Student: What surface does this nanobody cover on its target, an SRPBCC family protein from Undibacterium?

The target sequence is: MSSTEKAMQRQLIEAETNYVLKAPCSRVFAYLSNPANDKIWQGSCVDAQLHAPQPAAGAEYSIKFSFLGRKMDFRARILEVQPESSYAFEVLDGPFYYKGQYRFEADGQHTRIHWHFAAEPGKFFGILPASILRKVLVSQIEKDFITLDRLLAA

The starting nanobody is: DVQLVESGGGLVQPGGSLRLSCAASGRTFSLYPMGWFRQAPGKEREFVVAINWYGTTYDAVSLEGRFTISRDNAKNTVYLQINSLRPEDTAVYYCASSSSIRAEDVRSADEYDYWGQGTLVTVSS

A model of the two together, with the target as the first chain:
């Protein structure tokens, strides 16, 4: 098997980045830890619906993405909601598995976010190399943080 | 290759405490669940504690909270803190890791594909 064929069959995409939002941590956490808001601040998110009265560990949600020309429907679960500290999630059902975590630190009236994401898309994106896919994912979430920063500044 | 190496076992008095370490190598472990299991002589291997990649921990209810797992991703190491040691805690303790970033049942030994050699903990009577 070529290195490219192995990457496509067992591709693990891990991506992470840091960002500083100008809003207080309590406000950033409250907005971001509700996945129903993802359709508002994430450019690739075309729909999101929380299937519980409020975001909490074990709560499920539906989320739809359009990314790299592919539409994807997922059912996901919130894994952890630690106030002003951590929010984590994973796929339960969909075209491929992913999981992610946001970690939050207050920095005065600002918020430091660390985003950590992993996915196993397999052949879903065809022959696109893992390094390219990772770079596009990081670029997209960084644009999304810029959008979120503007939303929360108003 | 993935390797897990436990250390810190030994002879301890009842009521004492012990901290076990599991040094992991061969890949980034921050994406995977890690667990501690134990096996006493003549008994089946049993679940003790686990930690998932984002930090949530799971423990065996029968152990009454005496066992705590922690993780240091920078050192690629997991720890097991054992408090209020009892003679029935005498066992070989194993560190384990899943081969999948998706873990369905972190309490089940079947979830784990990589295992350390084990470290013996003996609690004197």
């Amino acid at each position: 098997m070529s290195s490219t064929e192995k990457a496509m069959q067992r591709q693990l995409i891990e991506a992470e980045t840091n960002y500083v939002l100008k809003a207080p941590c309590s406000r950033v956490f409250a907005y971001l830890s509700n996945p129903a808001n993802d359709k508002i601040w994430q450019g690739s998110c075309v729909d999101a619906q929380l299937h519980a009265p409020q975001p909490a560990a074990g709560a499920e949600y539906s989320i739809k993405f359009s990314f790299l020309g592919r539409k994807m429907d997922f059912r996901a679960r919130i894994l952890e909601v630690q106030p002003e500290s951590s929010y984590a999630f994973e796929v339960l059902d969909g075209p491929f598995y992913y999981k992610g975590q946001y970690r939050f630190e207050a920095d005065g009236q600002h918020t430091r976010i660390h985003w950590h994401f992993a996915a196993e898309p397999g052949k879903f994106f065809g022959i696109l190399p893992a390094s390219i896919l990772r770079k596009v994912l990081v670029s997209q979430i960084e644009k999304d943080f810029i959008t979120l920063d503007r939303l929360l500044a108003a | 290759d993935v390797q897990l190496v436990e250390s810190g076992g030994g002879l301890v008095q009842p009521g004492g405490s012990l901290r076990l370490s599991c040094a992991a190598s061969g890949r980034t472990f921050s994406l995977y669940p890690m667990g501690w299991f134990r096996q006493a002589p003549g008994k089946e291997r049993e679940f003790v504690v686990a930690i998932n990649w984002y930090g949530t921990t799971y423990d065996a209810v029968s152990l009454e909270g005496r066992f705590t797992i922690s993780r240091d991703n920078a050192k690629n190491t997991v720890y097991l803190q054992i408090n209020s040691l009892r003679p029935e805690d005498t066992a070989v303790y194993y560190c384990a890791s899943s081969s999948s970033i998706r873990a369905e049942d972190v309490r089940s030994a079947d979830e784990y594909d990589y295992w350390g050699q084990g470290t013996l903990v003996t609690v004197s009577s």

Tutor: It lies mostly across β-strands, where the target mixes nonpolar side chains with charged ones such as E14 and K99. Numbering is sequential along each chain and follows no antibody scheme. The structures and binding effects all come from computation, not measurement. Each candidate is compared with the parent sequence, meaning the best design so far.

Student: What does W53F do in CDR2?

Tutor: Predicted binding is greatly reduced. The tryptophan rests on target strand residues K99, G100 and Q101, whereas the phenylalanine candidate cannot be placed reliably. Glycine has no side chain, so a broad indole may cover this spot better than a smaller ring.

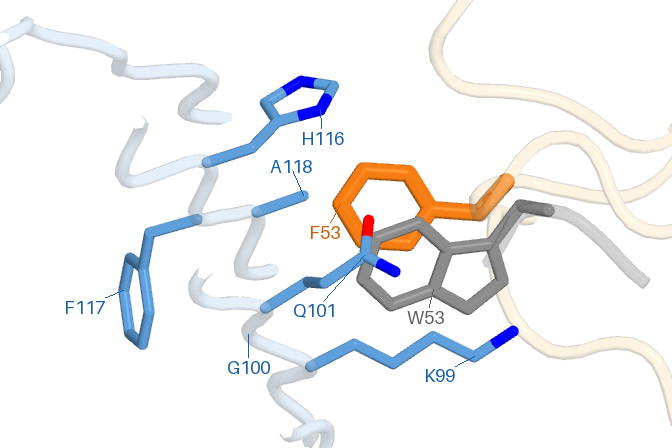
W53F near target K99, G100 and Q101, with the old side chain gray, the new one orange and target residues blue. Only one of the repeated predictions is pictured each time, with dashes for its possible hydrogen bonds; only those that persist from model to model count as bonds in the text.

Student: And S30H, in CDR1?

Tutor: Predicted binding is essentially unchanged. Serine only grazes target E14 and H116, while histidine makes a hydrogen bond to E14. That bond brings no clear benefit, so the parent sequence stays.

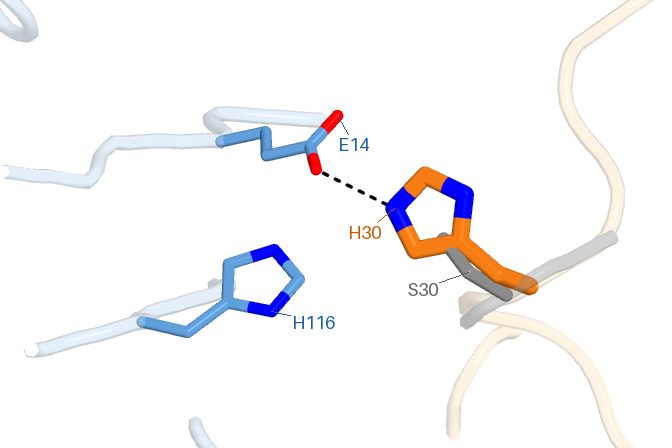
S30H beside target E14 and H116.

Student: How does R102M fare in CDR3?

Tutor: It ranks lower. Arginine lies against Y97 in a target loop, and with methionine the binding arrangement becomes uncertain. Methionine is long and flexible too, but lacks the flat, charged group that may suit the tyrosine ring.

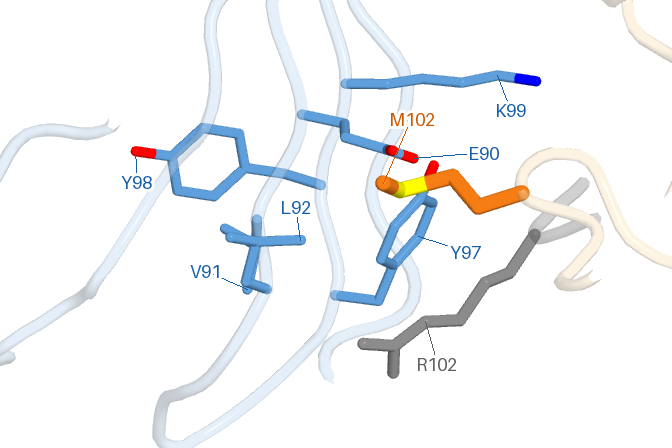
R102M overlaid on the parent's pose, near target L92 and Y97.

Student: What about its neighbour, with I101Y?

Tutor: The modelled interface deteriorates. Isoleucine sits among target L12, Y97, K99, A118 and E120, and its backbone hydrogen-bonds to K99. Tyrosine gives no dependable placement, perhaps because its ring fits poorly among so many neighbours.

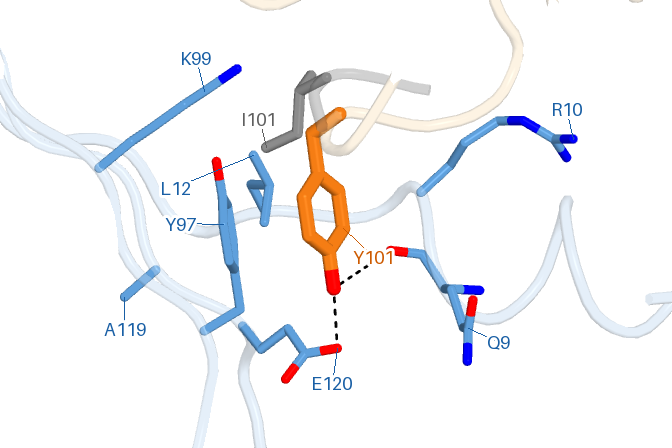
I101Y among target L12, Y97, K99 and E120.

Student: What happens with Y32H in CDR1?

Tutor: It is a poorer predicted binder. Tyrosine merely brushes target L12, yet histidine leaves the docking uncertain. So light a contact does not explain the loss.

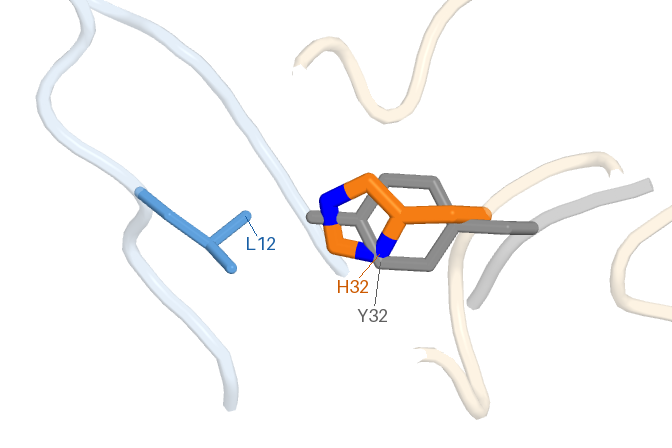
Y32H next to target L12.

Student: How does R102H compare?

Tutor: It ranks far lower. Arginine's contact with target Y97 gives way to an unsettled pose. Histidine is shorter and usually neutral, so it may supply neither the reach nor the charge.

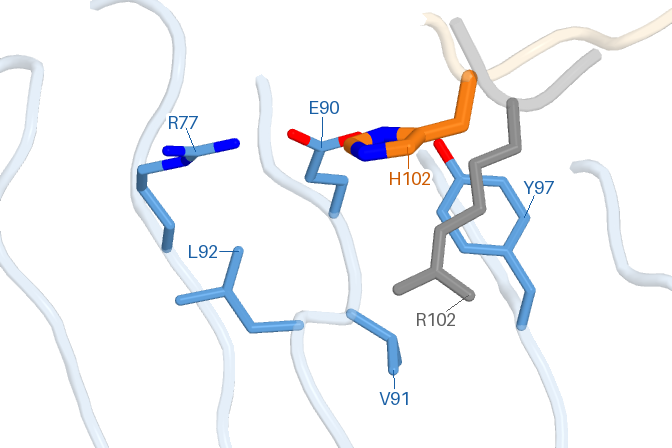
R102H superimposed on the parent's pose, with target E90, L92 and Y97.

Student: And L31H in CDR1?

Tutor: Predicted binding is reduced. Leucine packs against target E14 and H116, with a backbone hydrogen bond to K99, while the histidine candidate has no trustworthy placement. A rigid polar ring probably suits these strands less than a nonpolar chain does.

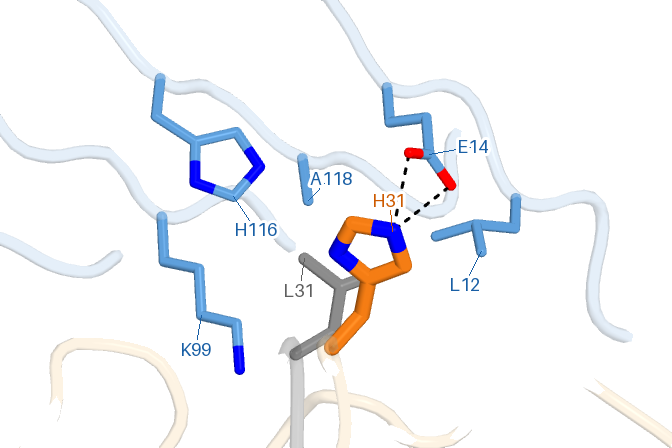
L31H near target E14, K99 and H116.

Student: What does R102K do?

Tutor: The modelled interface deteriorates. With lysine replacing the arginine against target Y97, no reliable pose emerges. Positive charge alone appears insufficient, which points to the shape or hydrogen bonding of arginine's guanidinium group.

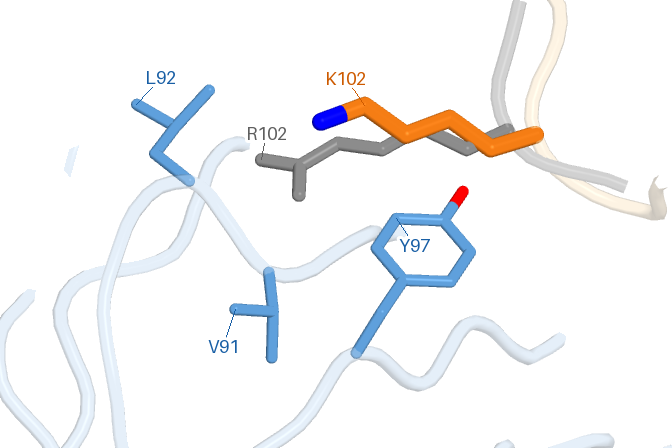
R102K beside target V91, L92 and Y97.

Student: How about Y54L in CDR2?

Tutor: Predicted binding is greatly improved, and this candidate becomes the parent sequence. Tyrosine contacts target L79, E80 and A88, whereas leucine keeps just the nonpolar pair, L79 and A88. In CDR3, binder S100 gains packing against target R10, and both S100 and the I101 backbone gain hydrogen bonds to target E120. The smaller side chain may match the nonpolar patch and let the whole nanobody settle better.

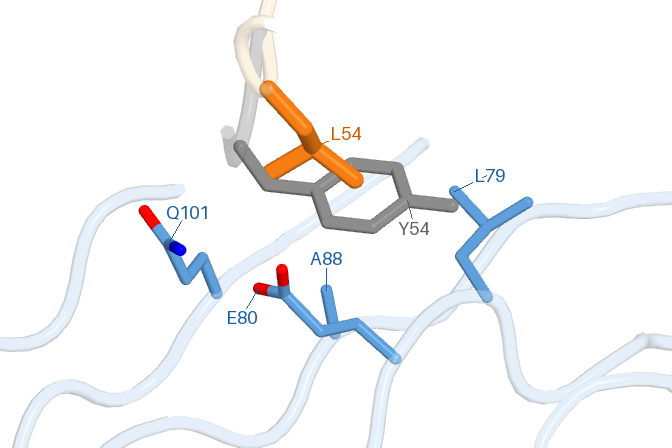
Y54L with target L79, E80 and A88.

Student: What does L31M do on that background?

Tutor: The modelled interface improves, so the substitution is carried forward. In this parent, leucine touches target E14, H116 and A118. Methionine keeps those contacts and the backbone bond to target K99, and adds packing on K99 and F117, plausibly because its unbranched chain can follow the strand surface. Nearby, binder T28 and S30 gain hydrogen bonds to target E14, and binder Y32 settles against target L12.

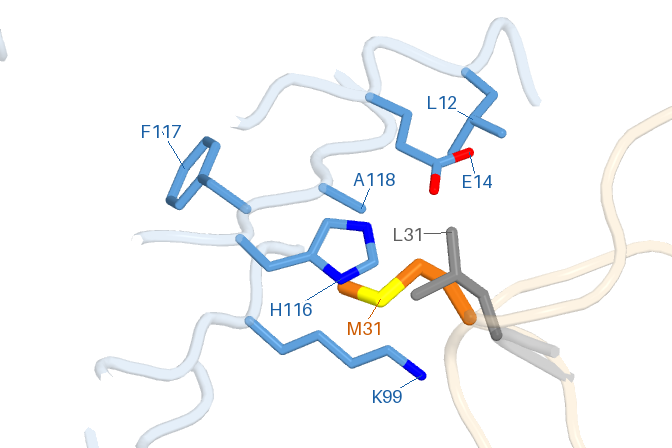
L31M among target E14, K99, H116, F117 and A118.

Student: And S99G in CDR3?

Tutor: Predicted binding stays about the same. Serine skims target K6, R10 and E120, and glycine skims only the latter two. Binder D113 gains a salt bridge with target R10, but there is no net advantage, and serine remains.

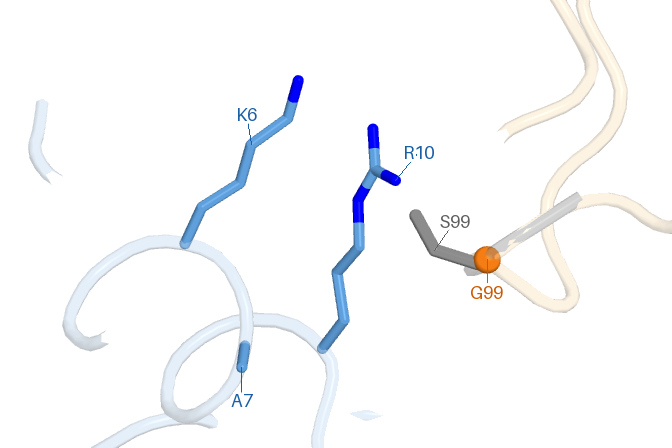
S99G near target K6, A7 and R10.

Student: What if L54Y restores the tyrosine?

Tutor: That candidate is a much poorer predicted binder. Leucine now contacts target L79, A88 and Q101, while tyrosine keeps L79 and trades the others for E80. The preference for leucine therefore holds with binder M31 present too.

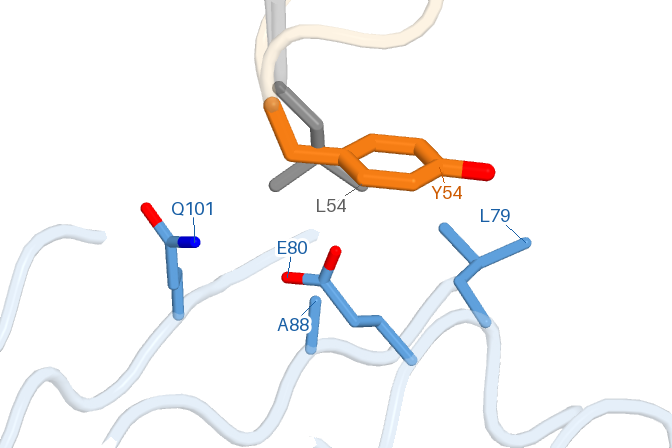
L54Y beside target L79, E80, A88 and Q101.

Student: How does R102I fare?

Tutor: Predicted binding is sharply reduced. In the current parent sequence, arginine both lies against target Y97 and hydrogen-bonds to the backbone of target L92. An isoleucine side chain cannot donate that bond, and the candidate's placement is uncertain.

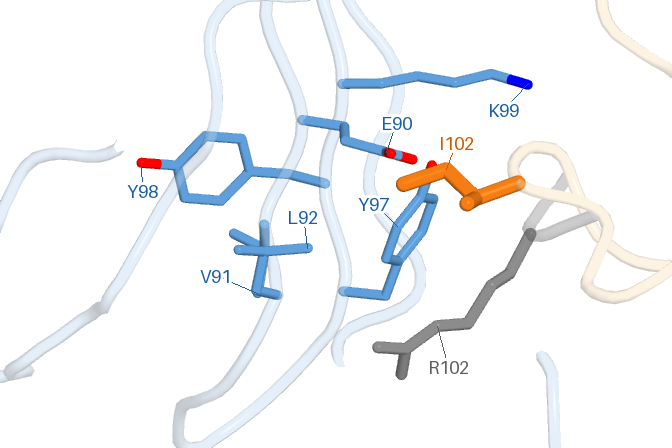
R102I laid onto the parent's pose, near target L92 and Y97.

Student: What about A103V, also in CDR3?

Tutor: It ranks higher and joins the parent sequence. Neither alanine nor valine touches the target consistently, and binder S100 even loses its packing against target R10. The contacts leave this gain unexplained.

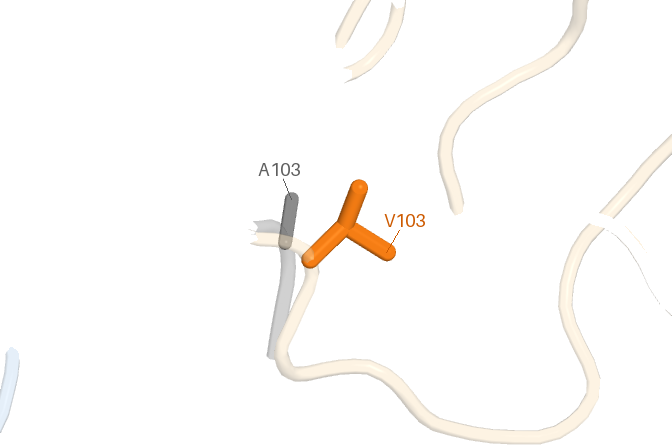
A103V, with no target residue close enough to be drawn.

Student: What happens with I101W?

Tutor: The modelled interface deteriorates severely. Tryptophan touches the same target residues as isoleucine, namely L12, Y97, K99, A118, A119 and E120, and keeps the backbone bond to K99. However, a side-chain hydrogen bond replaces the backbone bond to target E120. Binder S100 also loses its bond to E120, and binder R102 its bond to target L92. As with tyrosine here, the likely trouble is bulk, which may disturb the surrounding loop.

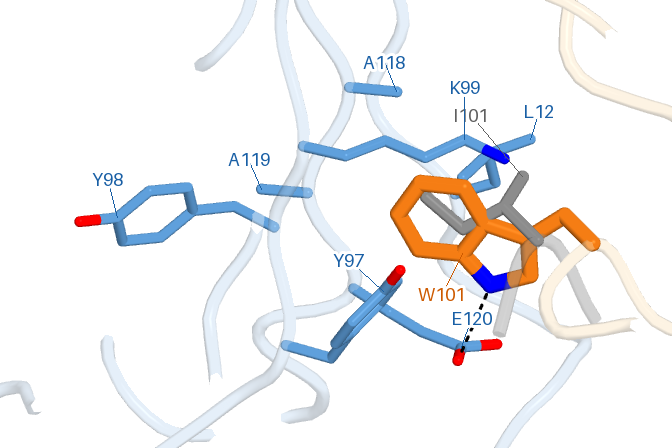
I101W among target L12, Y97, K99 and E120.

Student: And R102D?

Tutor: It is a far poorer predicted binder. Arginine's contacts with target L92 and Y97 give way to an unreliable pose. Aspartate is short and negative, and cannot donate a hydrogen bond to a backbone carbonyl, which probably contributes.

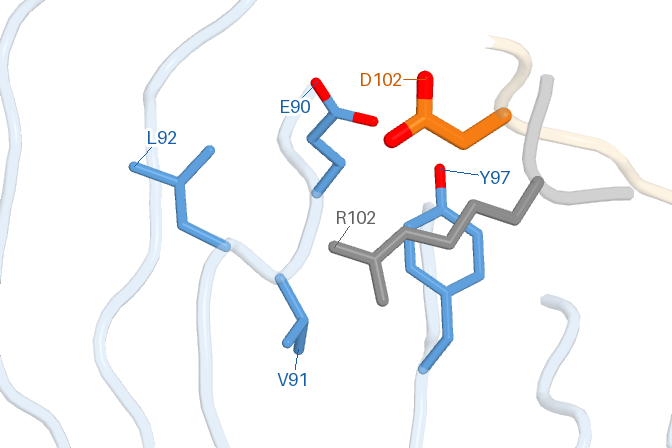
R102D overlaid on the parent's pose, beside target E90, L92 and Y97.

Student: What does R102Y do?

Tutor: It ranks much lower. Tyrosine still packs against target Y97, but the bond to the target's L92 backbone disappears and the nanobody shifts. Packing alone seems unable to replace arginine.

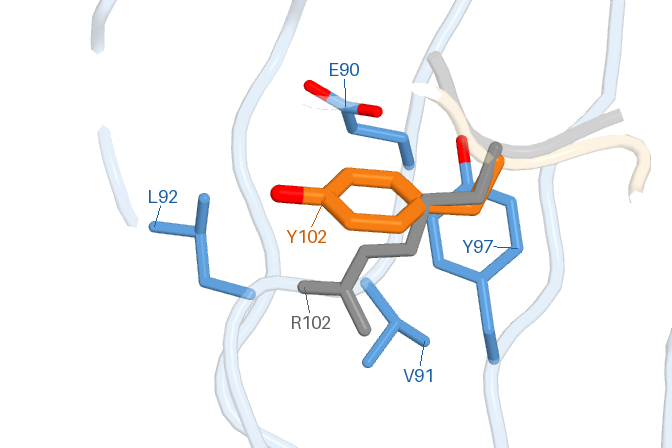
R102Y with target E90, V91, L92 and Y97.

Student: Which design is best overall?

Tutor: The one carrying L31M/Y54L/A103V ranks far higher than the start, and its interface is predicted with confidence.

Its sequence is: DVQLVESGGGLVQPGGSLRLSCAASGRTFSMYPMGWFRQAPGKEREFVVAINWLGTTYDAVSLEGRFTISRDNAKNTVYLQINSLRPEDTAVYYCASSSSIRVEDVRSADEYDYWGQGTLVTVSS

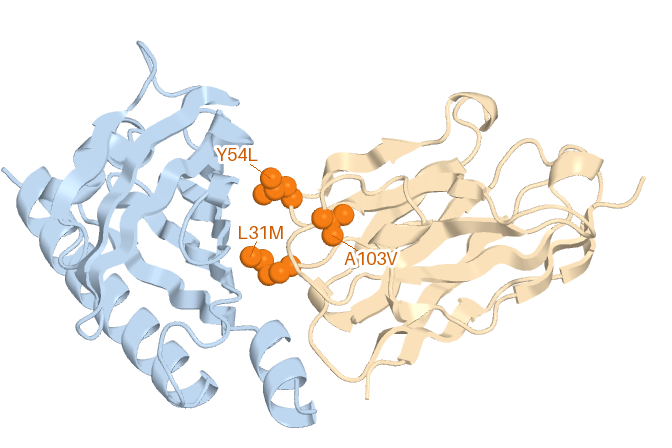
The final complex, with the target pale blue, the binder pale orange and the L31M/Y54L/A103V side chains as orange spheres.

Student: So what does this target want from a binder?

Tutor: The predictions favor well-fitted nonpolar side chains across its strands, supported by hydrogen bonds. In CDR1, that means flexible methionine at 31 against target K99 and H116 through A118, with tyrosine kept at 32 and binder T28 and S30 bonding to target E14. In CDR2, they favor broad tryptophan at 53 over target G100, and compact leucine at 54 on target L79 and A88.

In CDR3, they favor isoleucine at 101, with its backbone bonded to target K99 and E120, and arginine at 102, which combines packing on target Y97 with a bond to the L92 backbone. Valine at 103 helps for reasons the contacts do not show.

The predictions disfavor histidine at 31 or 32, phenylalanine at 53, tyrosine at 54, large aromatics at 101 and every replacement tried at 102, even lysine. An extra hydrogen bond or salt bridge, as with S30H or S99G, need not improve predicted binding, so judge each substitution by the whole modelled interface.